Client: How does a nanobody grip a site that mixes greasy helix side chains, charged groups and strand backbone? My target is a GNAT family acetyltransferase from Paenibacillus, possibly just one domain of it.

Target: MNDQLVLSNPSIELKDSYLSFYQEWKQSGEDMVPWVIEKDPENFEDMITWLNNNKQGMNTNGFVANSTYWLVANQIVVGAVNIRHELTDKLFHSGGHIGYGIRPSERWKGYAKELLRLALLKSKRLGILKVLF

Starting nanobody: QVQLQESGGGLVQAGGSLRLSCAASGTLDLIIAMGWYRQAPGKERELVASILLGGITNYADSVKGRFTISRDNAKNTVYLQMNSLKPEDTAVYYCAVLVGRGRSVDDTETYWGQGTQVTVSS

Predicted starting complex, target first:
């Protein structure tokens, strides 16, 4: 069966799948990547609002504006990507930075490559992909 | 670890052409981008051209229409075709390769070539 992969905005319609994704990461004991998935989703609407505020640069932790997307396979959240809109001095010296991760149980299926391909295309369309490295 | 083998630089008269090559080998989990930077004496390093996963290209304004970046995926090699060269293109050209290490810590690593001198005489 052909996996249909889409890059989705975080949304309430995906709540149950995202909670399963979050719990899997949490139970794995691995660092949660990208960093935004560490945000506790217990109040799911608050998490969505927080992610939307990040797009506008309205966050309390000093990060530049950043966008988060979920990689969805057949209606299941399998990965996430976070794209910073601007380069800081640190990012400029080490190149552009796109954080990404695939849930542990869905690795080794080529999803990371497709996630990055879709994220790079989205970043170009949004005009935030100026220098990667 | 990753190794970059650069070639193709040299001395050329204005209006001439050169083709740079950079072959990447080693542990190449996921190549996110390949490209070329240049640095002229007394100037900061600047992006010349890059080609990303998915075929997305980017060019510095000063080289658009004259330079073409391309990639041979089977050989993990990036090429920079430089046409209509001008004295201001004189610089050391550095290959750069951005590799994704998508495991439990998603970070990227950038590998740089040793640099290839390009000199354009008038």
């Amino acid at each position: 069966m052909n996996d249909q992969l889409v890059l989705s905005n975080p949304s309430i319609e995906l709540k149950d799948s995202y909670l399963s994704f979050y719990q899997e990461w949490k139970q794995s004991g691995e660092d949660m990547v990208p960093w935004v998935i560490e945000k506790d989703p217990e109040n799911f609407e608050d998490m969505i609002t927080w992610l939307n505020n990040n797009k506008q640069g309205m966050n309390t932790n000093g990060f530049v504006a950043n966008s988060t997307y979920w990689l969805v396979a057949n209606q299941i959240v399998v990965g996430a990507v976070n794209i910073r809109h601007e380069l800081t001095d640190k990012l400029f010296h080490s190149g552009g930075h796109i954080g990404y991760g695939i849930r542990p149980s869905e690795r080794w299926k080529g999803y990371a490559k497709e996630l990055l391909r879709l994220a790079l295309l989205k970043s170009k369309r949004l005009g935030i992909l100026k220098v990667l490295f | 670890q990753v190794q970059l083998q650069e070639s193709g630089g040299g001395l050329v008269q204005a209006g001439g052409s050169l083709r740079l090559s950079c072959a990447a080998s080693g542990t190449l989990d996921l190549i996110i981008a390949m490209g070329w930077y240049r640095q002229a004496p007394g100037k900061e390093r600047e992006l010349v051209a890059s080609i990303l996963l998915g075929g997305i290209t980017n060019y510095a304004d000063s080289v658009k229409g004259r330079f073409t970046i391309s990639r041979d995926n089977a050989k993990n090699t990036v090429y920079l075709q430089m046409n209509s060269l001008k004295p201001e293109d004189t610089a050391v050209y550095y290959c750069a390769v951005l590799v994704g290490r998508g495991r439990s810590v998603d970070d990227t690593e950038t590998y740089w070539g040793q640099g290839t001198q390009v000199t354009v005489s008038s």

Consultant: It has to bury hydrophobic surface without stranding polar groups. Every structure and outcome here is computed, and none comes from an assay. Numbering runs sequentially along each chain, not by an antibody scheme. At the start, CDR1 and CDR2 rest on the target helix around Leu116 and Leu120, while CDR3 reaches target Tyr100 and Phe133.

Client: Val105 in CDR3 only grazes target Val33. Does the Val105Ser mutant gain or lose affinity?

Consultant: It gains predicted affinity and becomes the current lead. Serine lightly touches target Val33, Ile98 and Gly99. A small, unbranched side chain may let the loop settle closer to that strand.

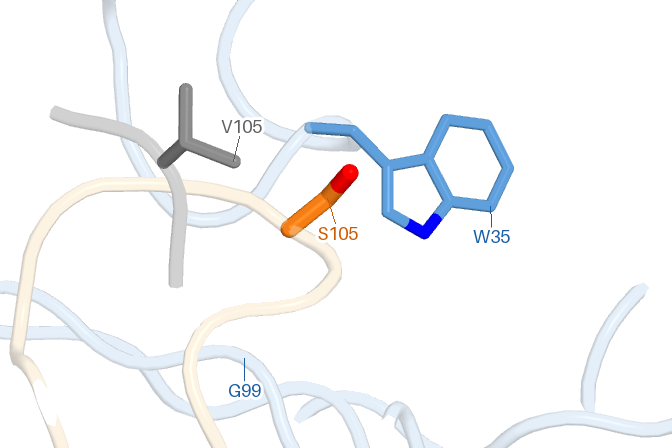
Val105Ser near target Trp35 and Gly99, with the old side chain gray, the new one orange and target residues blue. Each close-up shows one of several predicted models, with close polar atoms joined by dashes; some don't hold up in repeat predictions, and the text doesn't count them.

Client: Its neighbor Ser104 brushes target Val33 and Tyr100. How does binding shift, if at all, with Ser104Gly?

Consultant: It shifts upward in the prediction, so the swap is kept. Glycine also brushes target Gly101. Binder Arg101 gains a backbone hydrogen bond to target Tyr100 and binder Asp106 meets target Trp35, though contacts with target Phe133 are reshuffled. Glycine's tiny size or backbone freedom probably helps the loop fit.

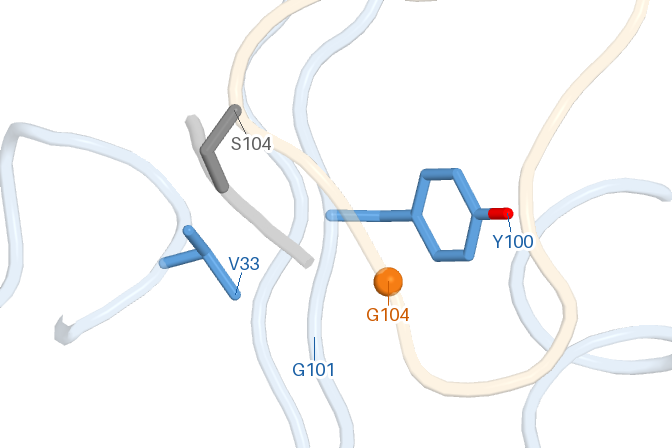
Ser104Gly beside target Val33, Tyr100 and Gly101.

Client: In CDR2, Leu52 lies against target Leu120, Leu132 and Phe133, and Ile56 against Leu121. Does Leu52Trp+Ile56Leu help or harm?

Consultant: It harms predicted binding and is dropped. Tryptophan adds target Val131, but Leu56 only skims target Leu120. The pose moves, and binder Arg101 and Asp106 lose hydrogen bonds. The bulky ring may displace the binder, but neither swap can be blamed alone.

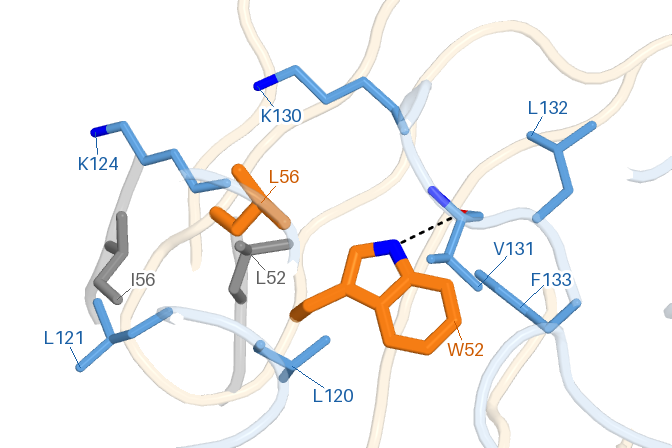
Leu52Trp+Ile56Leu among target Leu120, Leu121, Val131, Leu132 and Phe133.

Client: Gly104 sits lightly against target Val33, Tyr100 and Gly101. Does Gly104Val damage binding?

Consultant: It does; modelled binding suffers badly, and glycine stays. Valine only grazes target Asp31 and Val33, and binder Ser105 loses the backbone hydrogen bond it has by now formed with target Tyr100. A branched side chain seems to force the loop off the strand.

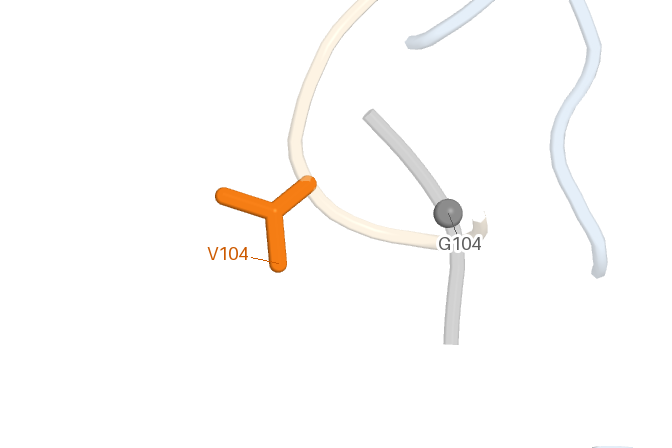
Gly104Val, with no target residue close enough to be drawn.

Client: Asn58 in CDR2 hydrogen-bonds to target Lys124 and touches Phe133, while Gly102 in CDR3 skims target Tyr100 and Ala112. True or false: Asn58Phe+Gly102Pro favors binding over the current lead.

Consultant: True, by prediction, and both swaps carry forward. Phenylalanine rests on target Leu129 and Lys130, proline meets target Trp108, and binder Asp106 gains a salt bridge to target Arg84. Extra hydrophobic burial or a stiffer loop could be responsible; the credit can't be divided.

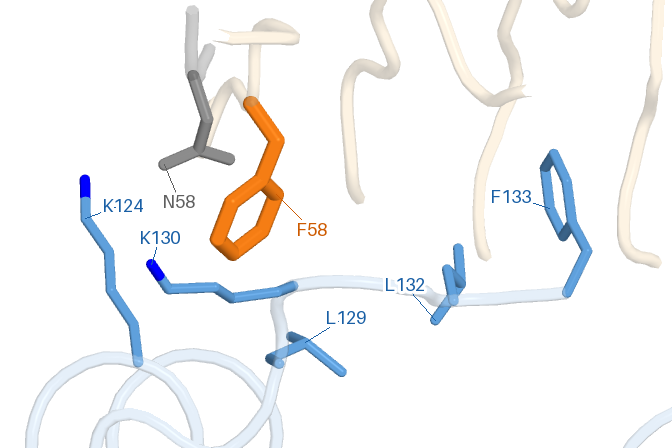
Asn58Phe near target Lys124, Leu129, Lys130 and Phe133.

Client: Ser105 pairs its backbone with target Tyr100. Would Ser105Ile be expected to raise or lower binding?

Consultant: Lower it sharply, most likely, so serine stays. Isoleucine merely brushes target Val33 and Tyr100, and the backbone bond disappears. Since valine also trails serine here, a bulky, branched side chain probably hinders close approach.

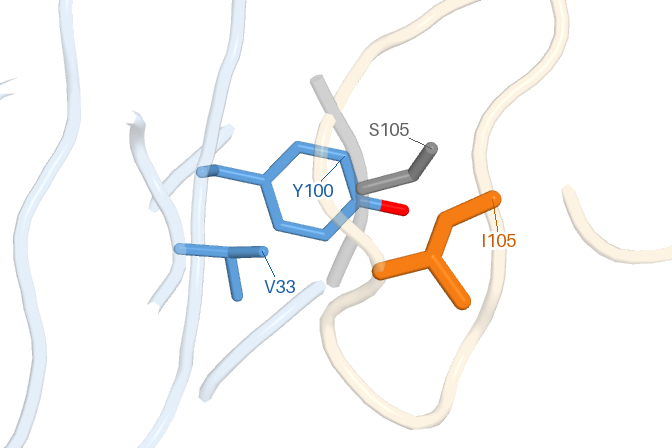
Ser105Ile beside target Val33 and Tyr100.

Client: Asp107 in CDR3 has only faint contact with target Ser94 and Gly95. Does Asp107Arg gain or lose affinity?

Consultant: It loses a great deal of predicted affinity and is set aside. Arginine finds no steady partner, and binder Leu30, Ile56 and Pro102 each lose a contact. The local contacts don't explain so broad an effect.

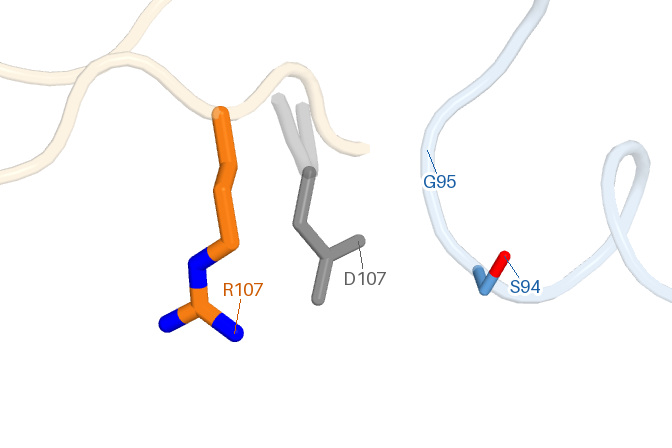
Asp107Arg near target Ser94 and Gly95.

Client: Further along CDR3, Thr110 just reaches target Phe133. Does binding shift with Thr110Ser?

Consultant: Computed binding barely shifts, so the current lead stands. Serine keeps the light touch, and framework Tyr37 gains a hydrogen bond to the backbone of target Phe133 without evident benefit. The threonine methyl appears to matter little.

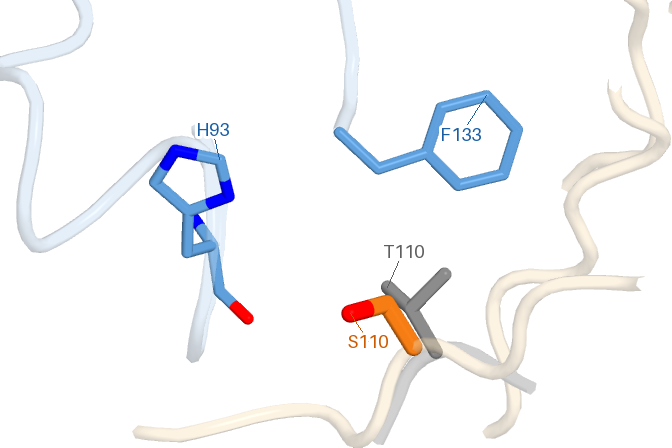
Thr110Ser near target His93 and Phe133.

Client: Ala33 in CDR1 contacts target Leu132 and Phe133. Asp106 lies on target Pro34 and Trp35, hydrogen-bonds to the Trp35 backbone and forms a salt bridge with Arg84. Does Ala33Ile+Asp106Glu help or harm?

Consultant: It harms predicted binding severely, and neither swap is kept. Glutamate retains all of aspartate's contacts. Isoleucine trades target Leu132 for Leu120, while binder Leu30 and Leu53 come off target Leu116. That suggests crowding near the helix, though the mutant doesn't isolate either swap.

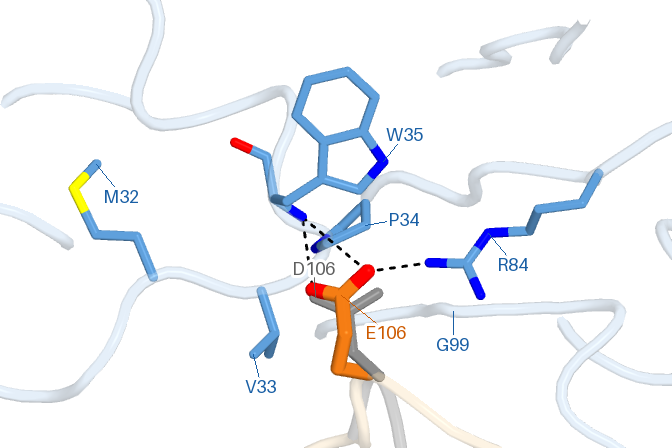
Asp106Glu among target Pro34, Trp35 and Arg84.

Client: Ile32 in CDR1 leans on target Leu116. Does Ile32Pro damage binding?

Consultant: It does; expected binding falls steeply, so isoleucine remains. Proline still touches target Leu116, but binder Leu30 and Leu53 lose that residue, and binder Ile56 leaves target Leu120. New polar contacts in CDR3 don't compensate. Proline's constrained backbone may distort CDR1 and unseat its neighbors.

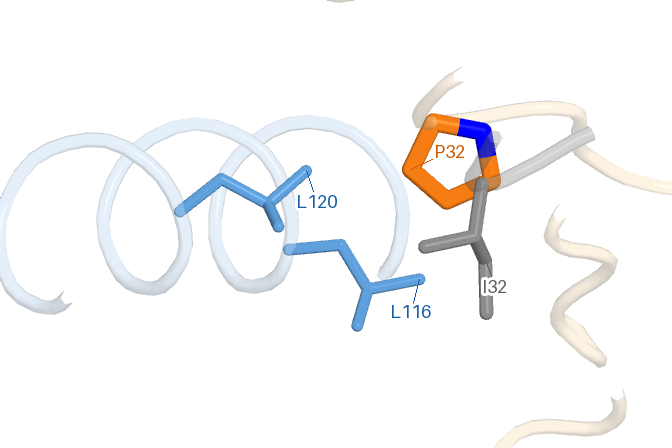
Ile32Pro beside target Leu116 and Leu120.

Client: Leu30, also in CDR1, nestles against target Ala112, Lys113 and Leu116. True or false: Leu30Ile favors binding.

Consultant: True in the model, and this mutant becomes the current lead. Isoleucine touches the same residues, so the contacts don't explain the gain. Its different branching may fit the helix more snugly.

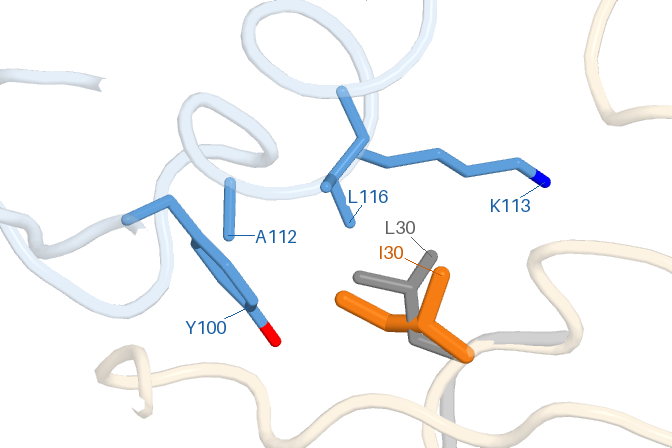
Leu30Ile against target Ala112, Lys113 and Leu116.

Client: Arg103 in CDR3 forms a salt bridge with target Glu30, pairs backbones with Ile102 and lies against the like-charged Arg107. Would Arg103Tyr raise or lower binding?

Consultant: Neither; predicted binding is about level, and arginine stays. Tyrosine keeps the backbone bond and rests on target Arg107 and Trp108. Losing the salt bridge may be offset by relief from charge repulsion.

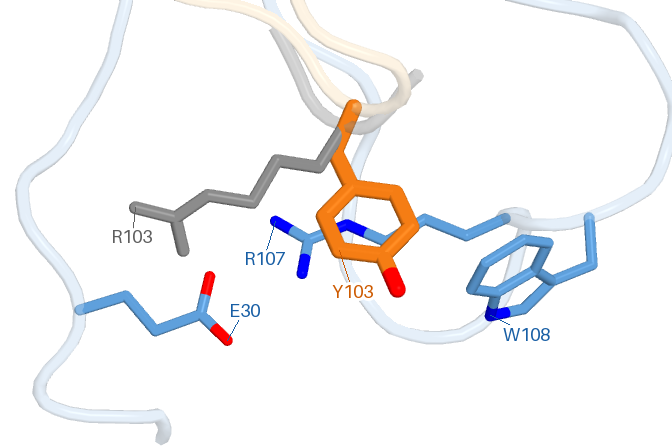
Arg103Tyr near target Glu30, Arg107 and Trp108.

Client: Back at Asp107, with its faint touch on target Ser94 and Gly95, does Asp107Lys gain or lose affinity?

Consultant: Neither; predicted affinity is essentially unchanged, and the swap isn't adopted. Lysine brushes the same residues. Positive charge alone therefore seems unlikely to explain arginine's poor showing here.

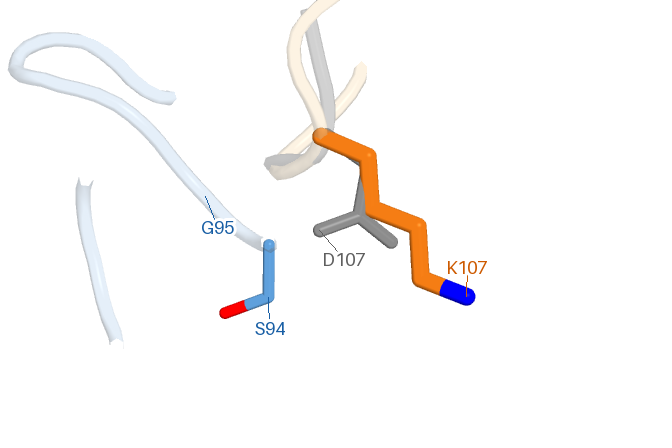
Asp107Lys near target Ser94 and Gly95.

Client: Gly104 still skims target Val33, Tyr100 and Gly101. How does binding shift with the reversal, Gly104Ser?

Consultant: It shifts far downward in the prediction, so glycine is retained. Serine brushes only target Tyr100, and binder Asp106 loses its hold on target Pro34 and Trp35. With serine and valine both trailing glycine, this loop shape apparently leaves little room for a side chain.

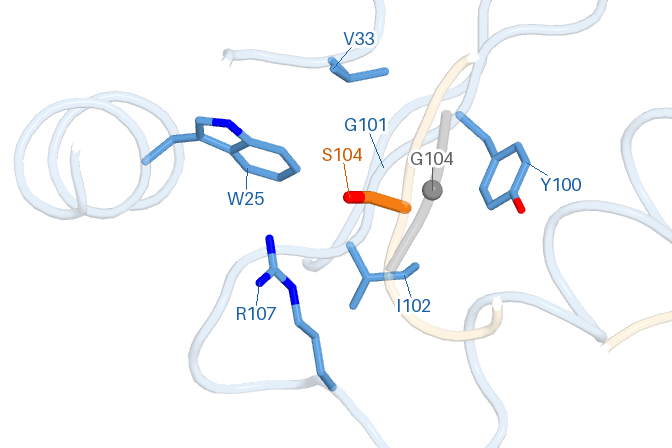
Gly104Ser among target Val33, Tyr100, Gly101 and Ile102.

Client: Arg103 contacts target Glu30, Ile102 and Arg107, and Asp107 grazes target Ser94 and Gly95. Does Arg103Tyr+Asp107Lys help or harm?

Consultant: Neither, really, as modelled, and the current lead holds. Tyrosine keeps the backbone bond to target Ile102 and touches target Arg107, while lysine has no lasting contact. Swaps that look neutral separately also look neutral together.

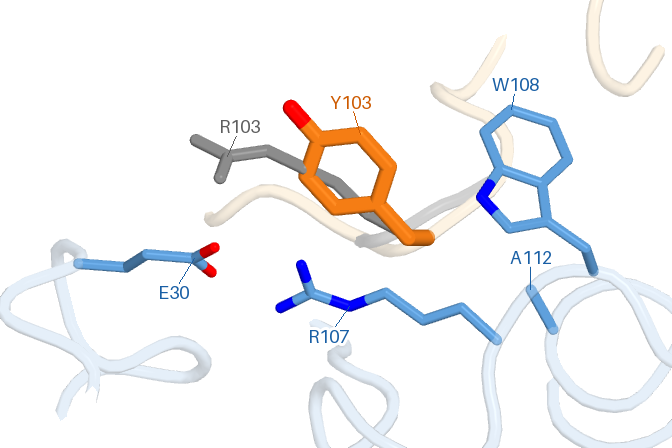
Arg103Tyr near target Glu30, Arg107 and Trp108.

Client: Arg101 in CDR3 hydrogen-bonds through its backbone to target Tyr100. Does Arg101Gly damage binding?

Consultant: It doesn't; computed binding is stable, though without a gain arginine stays. Glycine makes the same bond, which needs no side chain. Binder Arg103 loses its salt bridge to target Glu30, another hint that this pairing is dispensable.

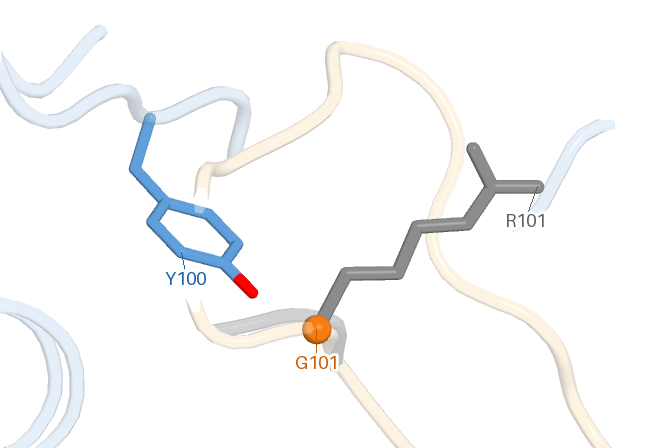
Arg101Gly beside target Tyr100.

Client: Asp106 holds target Pro34, Trp35 and Arg84. True or false: Asp106Met favors binding.

Consultant: False; it is predicted to disfavor binding and is dropped. Methionine lies on target Val33 and Trp35 but loses both the hydrogen bond and the salt bridge. Hydrophobic contact apparently can't replace the carboxylate.

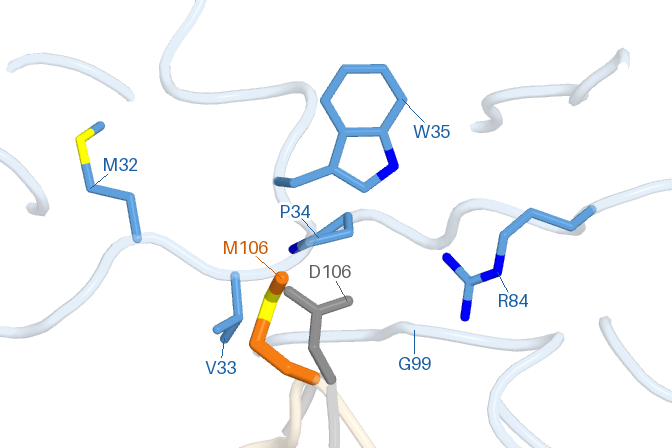
Asp106Met among target Val33, Pro34, Trp35 and Arg84.

Client: Which design comes out best overall?

Consultant: The one carrying Leu30Ile+Asn58Phe+Gly102Pro+Ser104Gly+Val105Ser. It is predicted to bind far better than the starting nanobody, with a confidently modelled interface.

Final sequence: QVQLQESGGGLVQAGGSLRLSCAASGTLDIIIAMGWYRQAPGKERELVASILLGGITFYADSVKGRFTISRDNAKNTVYLQMNSLKPEDTAVYYCAVLVGRPRGSDDTETYWGQGTQVTVSS

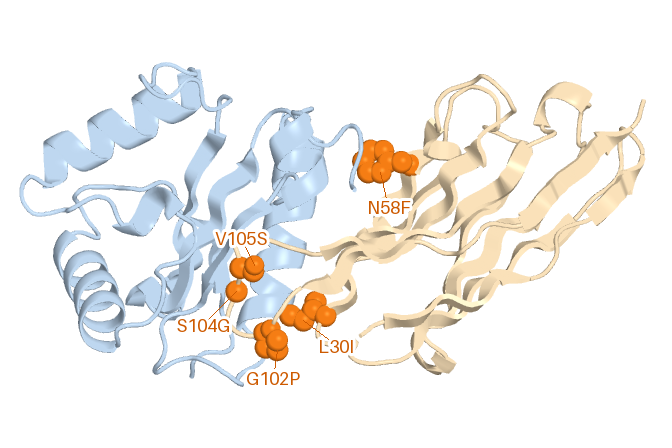
The whole final complex, with the target pale blue, the binder pale orange and side chains that differ from the start as orange spheres.

Client: What does this target want from a binder?

Consultant: The predictions favor a hydrophobic patch combined with a closely fitted CDR3. Binder Ile30, Ile32, Leu52, Leu53 and Ile56 cover the target helix from Ala112 to Lys124, while binder Leu52, Phe58 and Leu98 meet the target's tail at Leu129, Leu132 and Phe133. Medium aliphatic side chains suit the helix, and an aromatic ring is accommodated at binder position 58.

In CDR3, binder positions 101, 103 and 105 bond through their backbones to target Tyr100 and Ile102, and binder Pro102 rests on target Trp108. The models prefer glycine at binder position 104, a small serine at 105, and aspartate at 106 to engage target Trp35 and Arg84. Binder positions 101, 103 and 110 tolerate the swaps tried, and 107 accepts lysine.

In the binder, the predictions argue against a side chain at 104, branched bulk at 105, losing the acid at 106, arginine at 107 and proline at 32. Enlarging 33 or 52 also looks risky, although each appears only alongside another swap.